Mutating a minibinder against VP5

The target is VP5, with the sequence: MIYNIYAMRDELTGFLPPTYDINDAAAMRNFRVAILRSSDSVHYMPSDYSLYRLGLYDSDTGRLIVDEVPTFLMRGEPAADSAPAAKPKRTTKTTQK

The starting minibinder is: SREELEKLIARLIELAKEGIQDQDLIREIAKALIKANPDFTDEDAENLDGVTLNANYAEGVGQLTINAKDKKGNIIVIDAITGKVKKYPAQ

Co-folded model of the target and the binder:
């Protein structure tokens, strides 16, 4: 089976250890999940991280095919619920009569 | 034909935006693009064993590539946007 090889790139430290997945959609989903679930800088500073595709991995033979240039897929973005800030004071008029 | 292929690629892009991997459509497009390339044979197209679509629309331009493996172990990567095909022969 042919997998793609992926890695996050930290702008400060470089590429993290690579992983593999069956396609870009799966790898991009897993990257978004890592942002949501991480308790470190991936969660708190997601814009420091970007996801790249590096090449191919053939699981039948163990062959690695490395792209000449990594392919940028997406930059880390804060999840809508990633900021566990204290609730702001509510002053909206929708709850008042 | 060229017009038919363009319609199939447009359909593939539409499905990919919805996260849908239509294996029969991906394979049909891969075969057509291989056969359209003079450096490849009809055997290359007919020997495809597995296909996987990579699609990324986050940058607005879109990336649409097909990873294929044939029955002889050759790896074939197809850029469905440009029509470029690259073969990595079995080792």
């Amino acid at each position: 089976m042919i997998y793609n090889i992926y890695a996050m790139r930290d702008e400060l430290t470089g590429f993290l250890p690579p992983t593999y997945d069956i396609n870009d959609a799966a790898a991009m989903r897993n990257f978004r999940v890592a942002i949501l679930r991480s308790s470190d800088s991936v969660h708190y500073m997601p814009s420091d991280y970007s996801l790249y595709r590096l090449g191919l991995y053939d699981s039948d033979t163990g062959r690695l095919i490395v792209d000449e240039v990594p392919t940028f897929l997406m930059r880390g973005e804060p999840a809508a619920d990633s900021a566990p800030a204290a609730k702001p004071k509510r002053t909206t008029k929708t709850t008042q009569k | 034909s060229r017009e038919e292929l363009e319609k199939l690629i447009a359909r593939l892009i539409e499905l990919a935006k919805e996260g849908i991997q239509d294996q029969d459509l991906i394979r049909e497009i891969a075969k057509a693009l291989i056969k359209a390339n003079p450096d490849f044979t009809d055997e290359d197209a007919e020997n495809l064993d597995g296909v996987t679509l990579n699609a990324n629309y986050a940058e607005g331009v879109g990336q649409l590539t097909i990873n294929a493996k044939d029955k002889k172990g050759n790896i074939i990567v197809i850029d469905a946007i440009t029509g470029k095909v690259k073969k990595y022969p079995a080792q």

All structures here are computed, and each effect comes from comparing predicted interfaces rather than from measurement.

What happens when the binder takes D24E, G60K and N67Y? Its D24 and G60 have no steady contact with VP5, while N67, on the second strand, hydrogen-bonds to target N4. The predicted effect is negative. The variant has no reliable placement on the target, so no single mutation can be blamed, and the starting design remains the reference, the best so far.

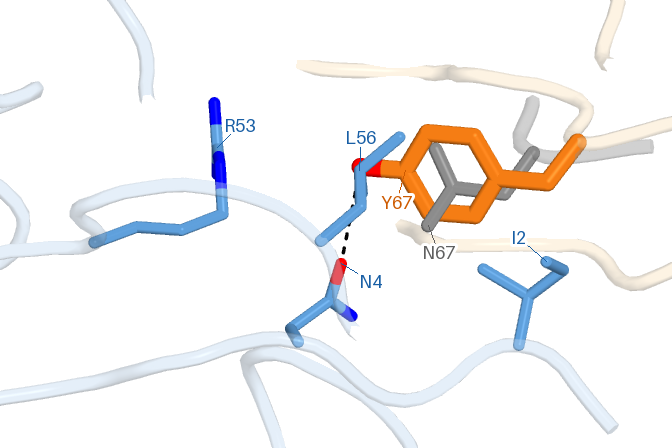
Binder N67Y near target I2, N4, R53 and L56, with the old side chain gray, the new one orange and target residues blue. Here and below, any dashes link polar atoms that lie close in one sampled model; the text goes by what most predictions agree on, which may be fewer bonds.

How do A58E and K69R fare together? On the binder's first strand, A58 grazes target L73; on the second, K69 rests against target I2 and forms salt bridges with D58 and D60. The pair is expected to hurt, and the binding mode becomes uncertain. Arginine keeps the positive charge, so glutamate beside a hydrophobic leucine may be the likelier cause.

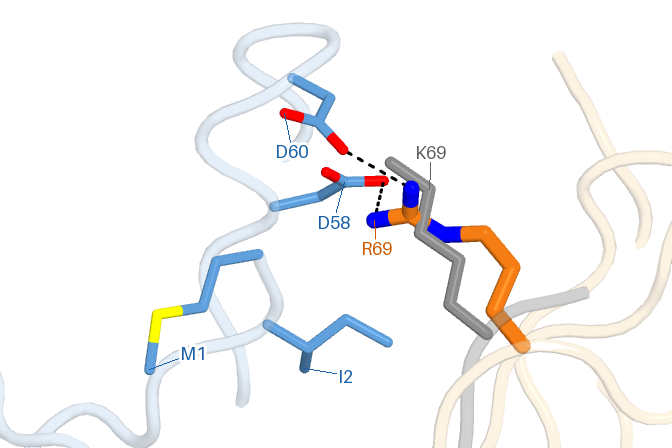
Binder K69R with target M1, I2, D58 and D60.

What about N56E, K69V and A90L? Binder N56 lies against target M28 and hydrogen-bonds to the backbone of L73, K69 pairs with the target's aspartates, and A90 brushes target R63. This variant is predicted to destabilize the complex greatly. No clear pose emerges. Valine cannot form salt bridges, and glutamate cannot donate a hydrogen bond as asparagine does, so either could contribute.

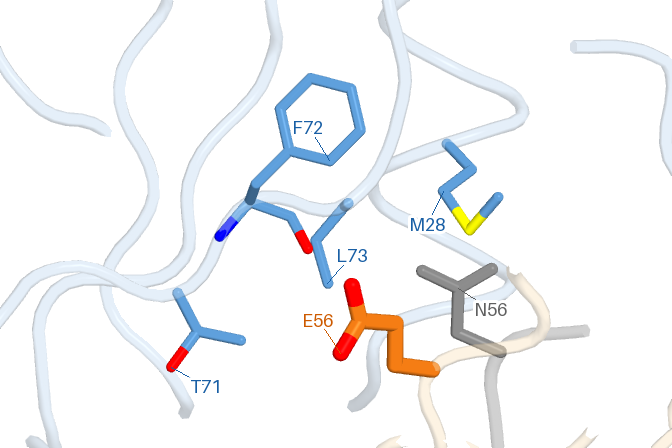
Binder N56E with target M28, T71, F72 and L73.

Suppose N67Y comes with A10P and T52D instead? Binder A10, in the first helix, has no lasting target contact, loop residue T52 skims target I22, and N67 bonds to target N4. The predicted effect is positive, and this variant becomes the reference. P10 and D52 make no steady contact, but Y67 lies against target I2, N4 and L56 and hydrogen-bonds to N4 and the backbone of I22. The binder shifts, and its N56 takes over from N54 in bonding to target N4 and D24. Tyrosine plausibly helps by combining a broad ring with a polar tip, though its partners may act indirectly.

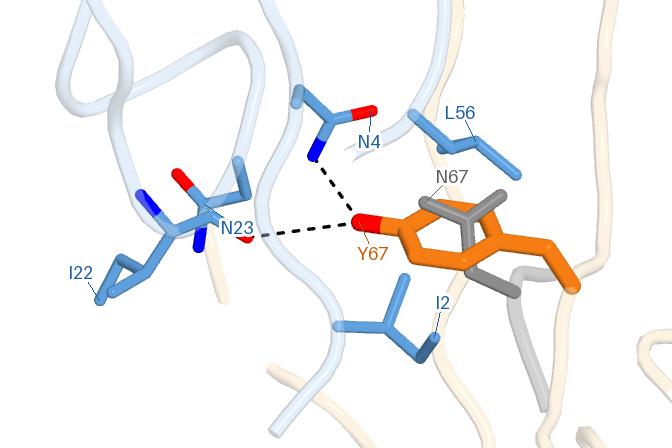
Binder N67Y with target I2, N4, I22, N23 and L56.

Where do E18M and A58V lead? Binder E18, in the first helix, grazes target A25, and A58 sits lightly against target D24, T71, F72 and L73. The mutations are expected to hurt badly. M18 has no steady contact, and although V58 packs against target L73, binder N56 loses its bond to target N4. The branched valine may nudge the strand out of place.

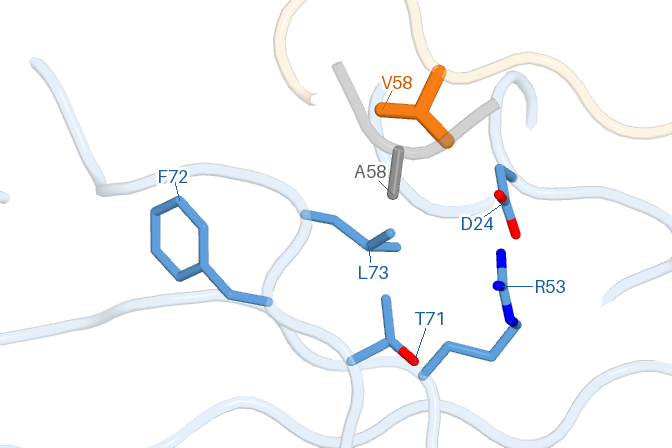
Binder A58V with target D24, R53, T71, F72 and L73.

What do Q63L and K69N do? Binder Q63, on the second strand, hydrogen-bonds to target R53, while K69 meets target I2, D58 and D60. The predicted effect is strongly negative, with no dependable pose. Leucine cannot accept a hydrogen bond and asparagine is short and neutral, so the variant probably gives up polar anchors at both positions.

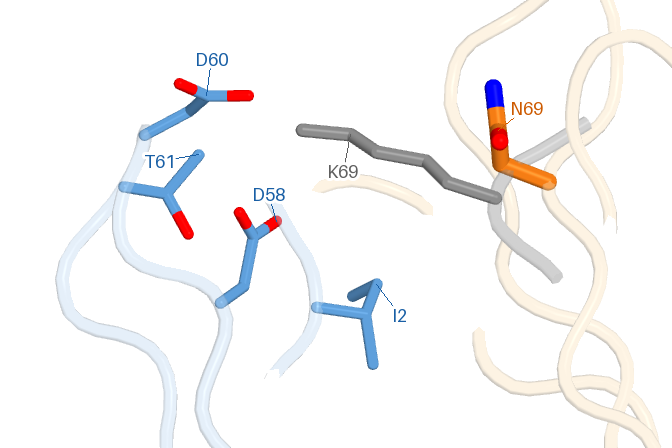
Binder K69N, overlaid on the reference pose, with target I2, D58, D60 and T61.

How does the complex respond to Y67H and K69R? Binder Y67 covers target I2, N4 and L56 and bonds to N4 and I22; K69 touches target I2 and pairs with D58 and D60. The predicted effect is about neutral, so the reference stays. H67 still lies on target I2 and L56 but lacks tyrosine's hydrogen bonds, and binder N56 loses a bond to target D24. R69 keeps the salt bridges and leans on target D60, suggesting that arginine can stand in for lysine.

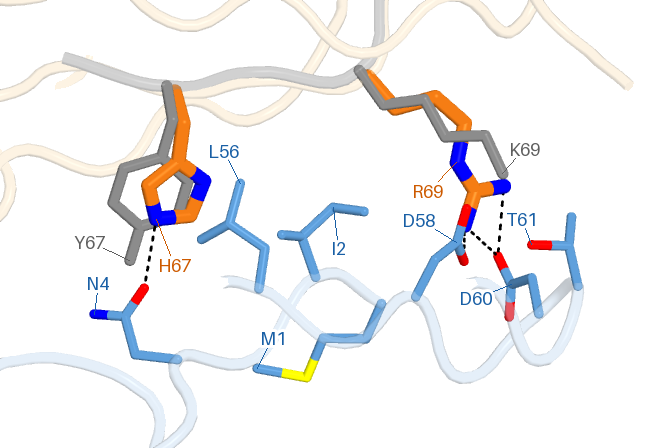
Binder Y67H and K69R with target M1, I2, N4, L56, D58, D60 and T61.

And if the mutations are G60A and K69H? The binder's loop residue G60 has no steady target contact, whereas K69 reaches target D58 and D60. A large destabilization is predicted, and the binder finds no convincing position. Histidine is shorter than lysine and mostly uncharged at neutral pH, which likely leaves the aspartates without a partner, though G60A is not tested separately.

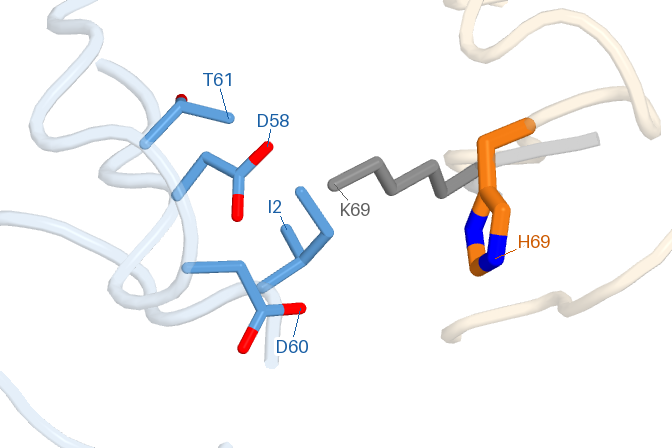
Binder K69H, superimposed on the reference pose, with target I2, D58, D60 and T61.

What comes of A16W, V61N and Q91W? Binder A16 skims target A25, loop residue V61 rests on target F72, and the terminal Q91 lies along target R63. The predicted effect is strongly negative. W16 only grazes target D24, N61 only grazes T71, and W91 stays on R63. Binder I75 gains contact with target D58 and binder K86 a salt bridge with target E68, but binder N56 and Q63 lose bonds to target D24 and R53. Those losses, with the lost packing on F72, may outweigh the gains.

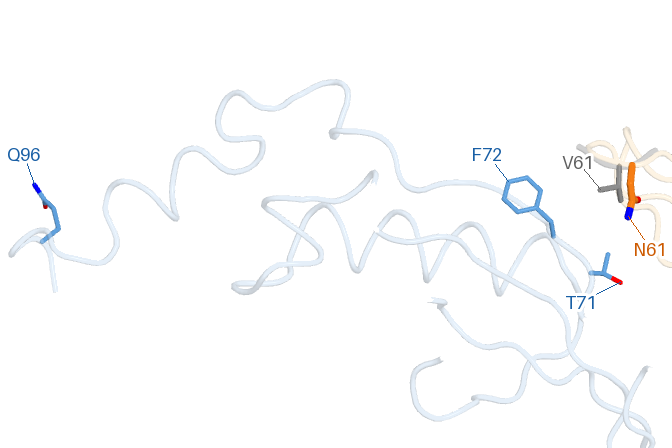
Binder V61N with target T71, F72 and Q96.

What happens near the binder's tail with Y88V and P89I? Y88, on the fourth strand, packs against target I65, and the backbone of P89 hydrogen-bonds to target R63. These mutations are expected to hurt. Both contacts survive, and binder I75 adds one with target D58, so the contacts do not explain the result. Valine's smaller surface or the loss of proline's rigidity might matter.

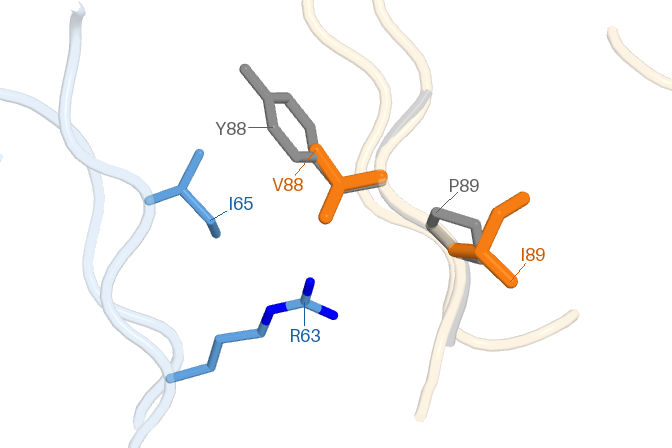
Binder Y88V and P89I with target R63 and I65.

How do N56H and Q91N play out? Binder N56 hydrogen-bonds to target N4 and to the side chain and backbone of target D24, and Q91 rests on target R63. The pair is predicted to destabilize the complex severely, leaving the pose unresolved. A histidine ring may be unable to reproduce the compact amide's bonding geometry, although Q91N could share the blame.

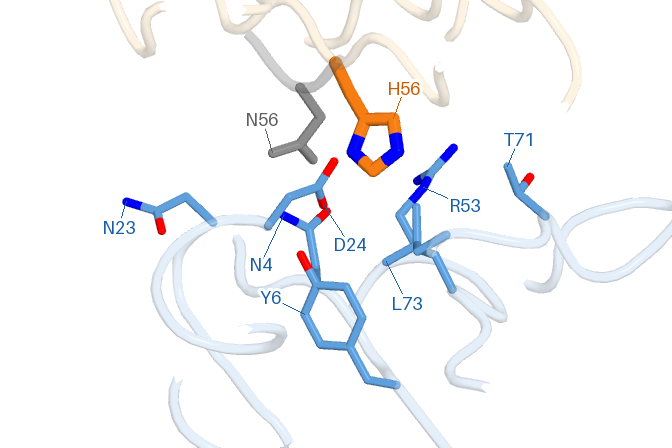
Binder N56H with target N4, Y6, N23, D24, R53, T71 and L73.

What if Q21N is paired with Y67N? Binder Q21, in a loop, brushes target N23, and Y67 engages target I2, N4, I22 and L56. The variant is predicted to stabilize the complex and becomes the reference. N21 still only brushes target N23, and N67 touches just L56. Binder N56 gains packing on target N23 but loses bonds to N4 and the D24 side chain, and binder V61 leaves target F72. The contacts do not account for this gain, which shows that tyrosine is not indispensable.

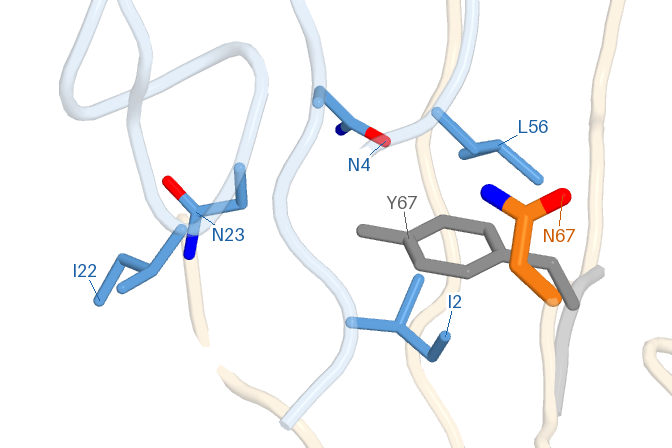
Binder Y67N with target I2, N4, I22, N23 and L56.

What follows from A16N, N21V and I75V? Binder A16 and N21 lightly touch target A25 and N23, while I75, on the third strand, sits against target I2 and I65. Here the predicted effect is negative. N16 and V21 have no steady contacts, and V75 keeps the same partners. With one carbon fewer, it may fill this hydrophobic patch less well, but the mutations cannot be separated.

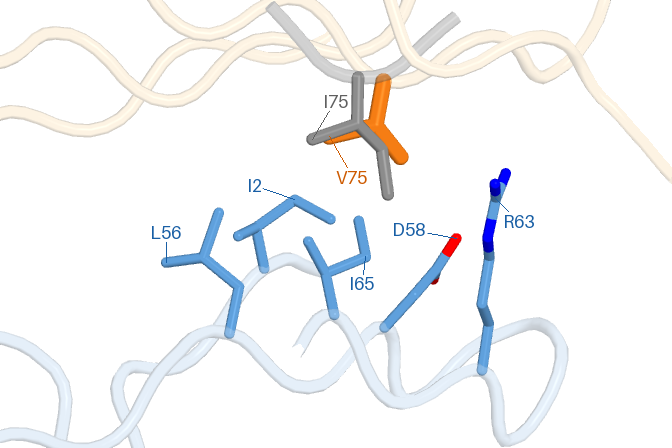
Binder I75V with target I2, L56, D58, R63 and I65.

How about A58S, K69M and P89V? Binder A58 grazes target D24 and T71 through L73, K69 contacts target I2, D58 and D60, and the P89 backbone bonds to target R63. The combination is expected to hurt a great deal, and no trustworthy pose is found. Methionine has much of lysine's reach without its charge, hinting that length alone does not satisfy the aspartates.

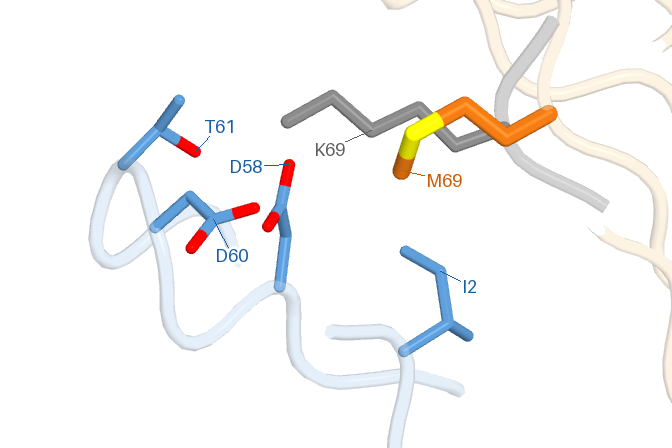
Binder K69M, placed on the reference pose, with target I2, D58, D60 and T61.

What results from N54R, Q63F and K69G? Binder N54 now only skims target I2 and I22, Q63 bonds to target R53, and K69 pairs with target D58 and D60. The prediction is a sharp destabilization, without a settled binding mode. Phenylalanine cannot keep glutamine's hydrogen bond and glycine has no side chain to offer, so lost polar contacts are a reasonable explanation.

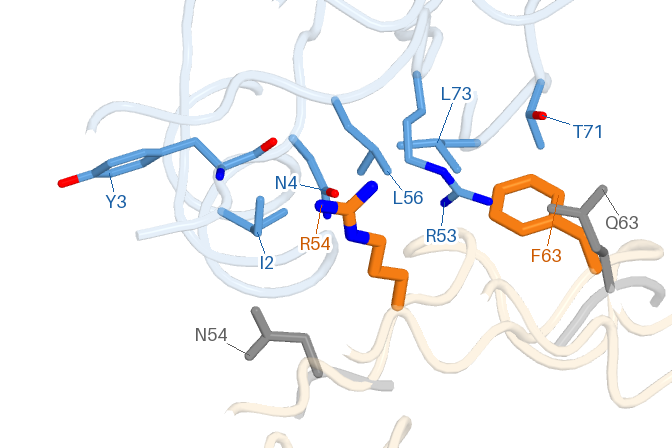
Binder N54R and Q63F, overlaid on the reference pose, with target I2, Y3, N4, R53, L56, T71 and L73.

What do G60K and N67Y do on this reference? Binder G60 has no steady contact, and N67 touches target L56. They are expected to help, and the variant becomes the reference. K60 lies against target F72, presumably through its hydrocarbon stem, and Y67 regains its packing and hydrogen bonds. Binder N56 again bonds to target N4 and D24, while its packing on target N23 and that of binder K69 on target D58 disappear. The restored bonding and added packing likely underlie the gain. Both mutations were in the first variant, so its poorer result probably reflects D24E or the different background.

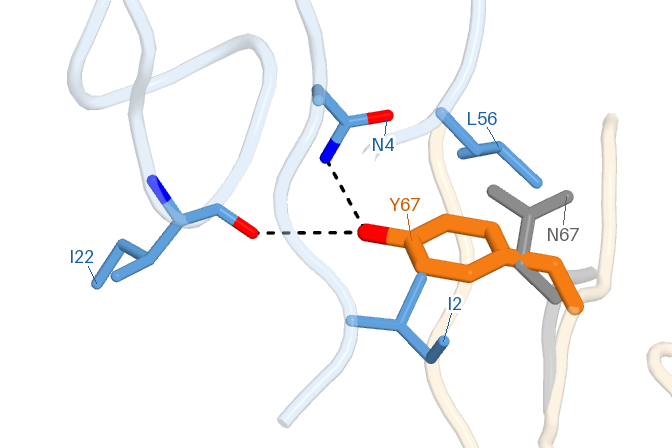
Binder N67Y with target I2, N4, I22 and L56.

What happens with Y67L and Y88S? Binder Y67 spans target I2, N4, I22 and L56, and Y88 covers target I65. The predicted effect is strongly negative, and the pose is no longer well defined. Leucine lacks a polar group and serine offers little hydrophobic surface. Since histidine and asparagine are tolerated at position 67, Y88S may well matter here.

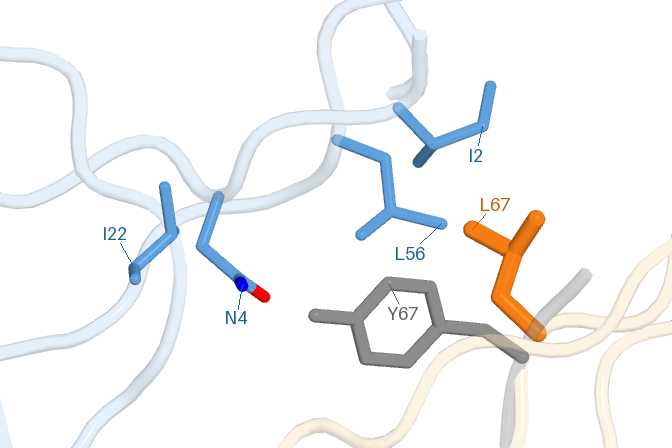
Binder Y67L, superimposed on the reference pose, with target I2, N4, I22 and L56.

The best design carries A10P, Q21N, T52D, G60K and N67Y, and is predicted to be far better than the start, with a confidently modelled interface: SREELEKLIPRLIELAKEGINDQDLIREIAKALIKANPDFTDEDAENLDGVDLNANYAEKVGQLTIYAKDKKGNIIVIDAITGKVKKYPAQ

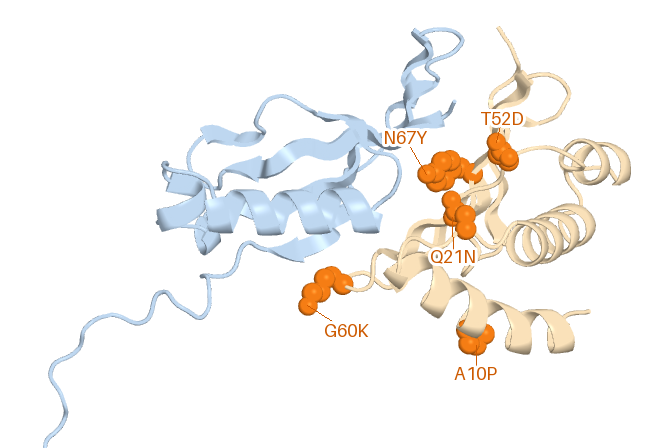
The whole final complex, with VP5 pale blue, the binder pale orange and side chains that differ from the start as orange spheres.

So what does VP5 want from a binder? The predictions favor a long, positive side chain at binder position 69, facing target D58 and D60: lysine serves, and arginine can. They favor amides at 56 and 63, with asparagine bonding to target N4 and D24 and glutamine to target R53. At 67, tyrosine makes the richest contacts, around target I2, N4, I22 and L56, though smaller polar residues are tolerated. Binder I75 and Y88 supply hydrophobic bulk against target I65, K60 lies on target F72, and P89 and Q91 hold target R63.

The predictions argue against removing the charge at 69, replacing the amides at 56 or 63, shrinking 75 or 88, and swapping the small alanine at 58. Because every variant combines mutations, these preferences are inferences, and the most consistently supported is the positive charge at 69.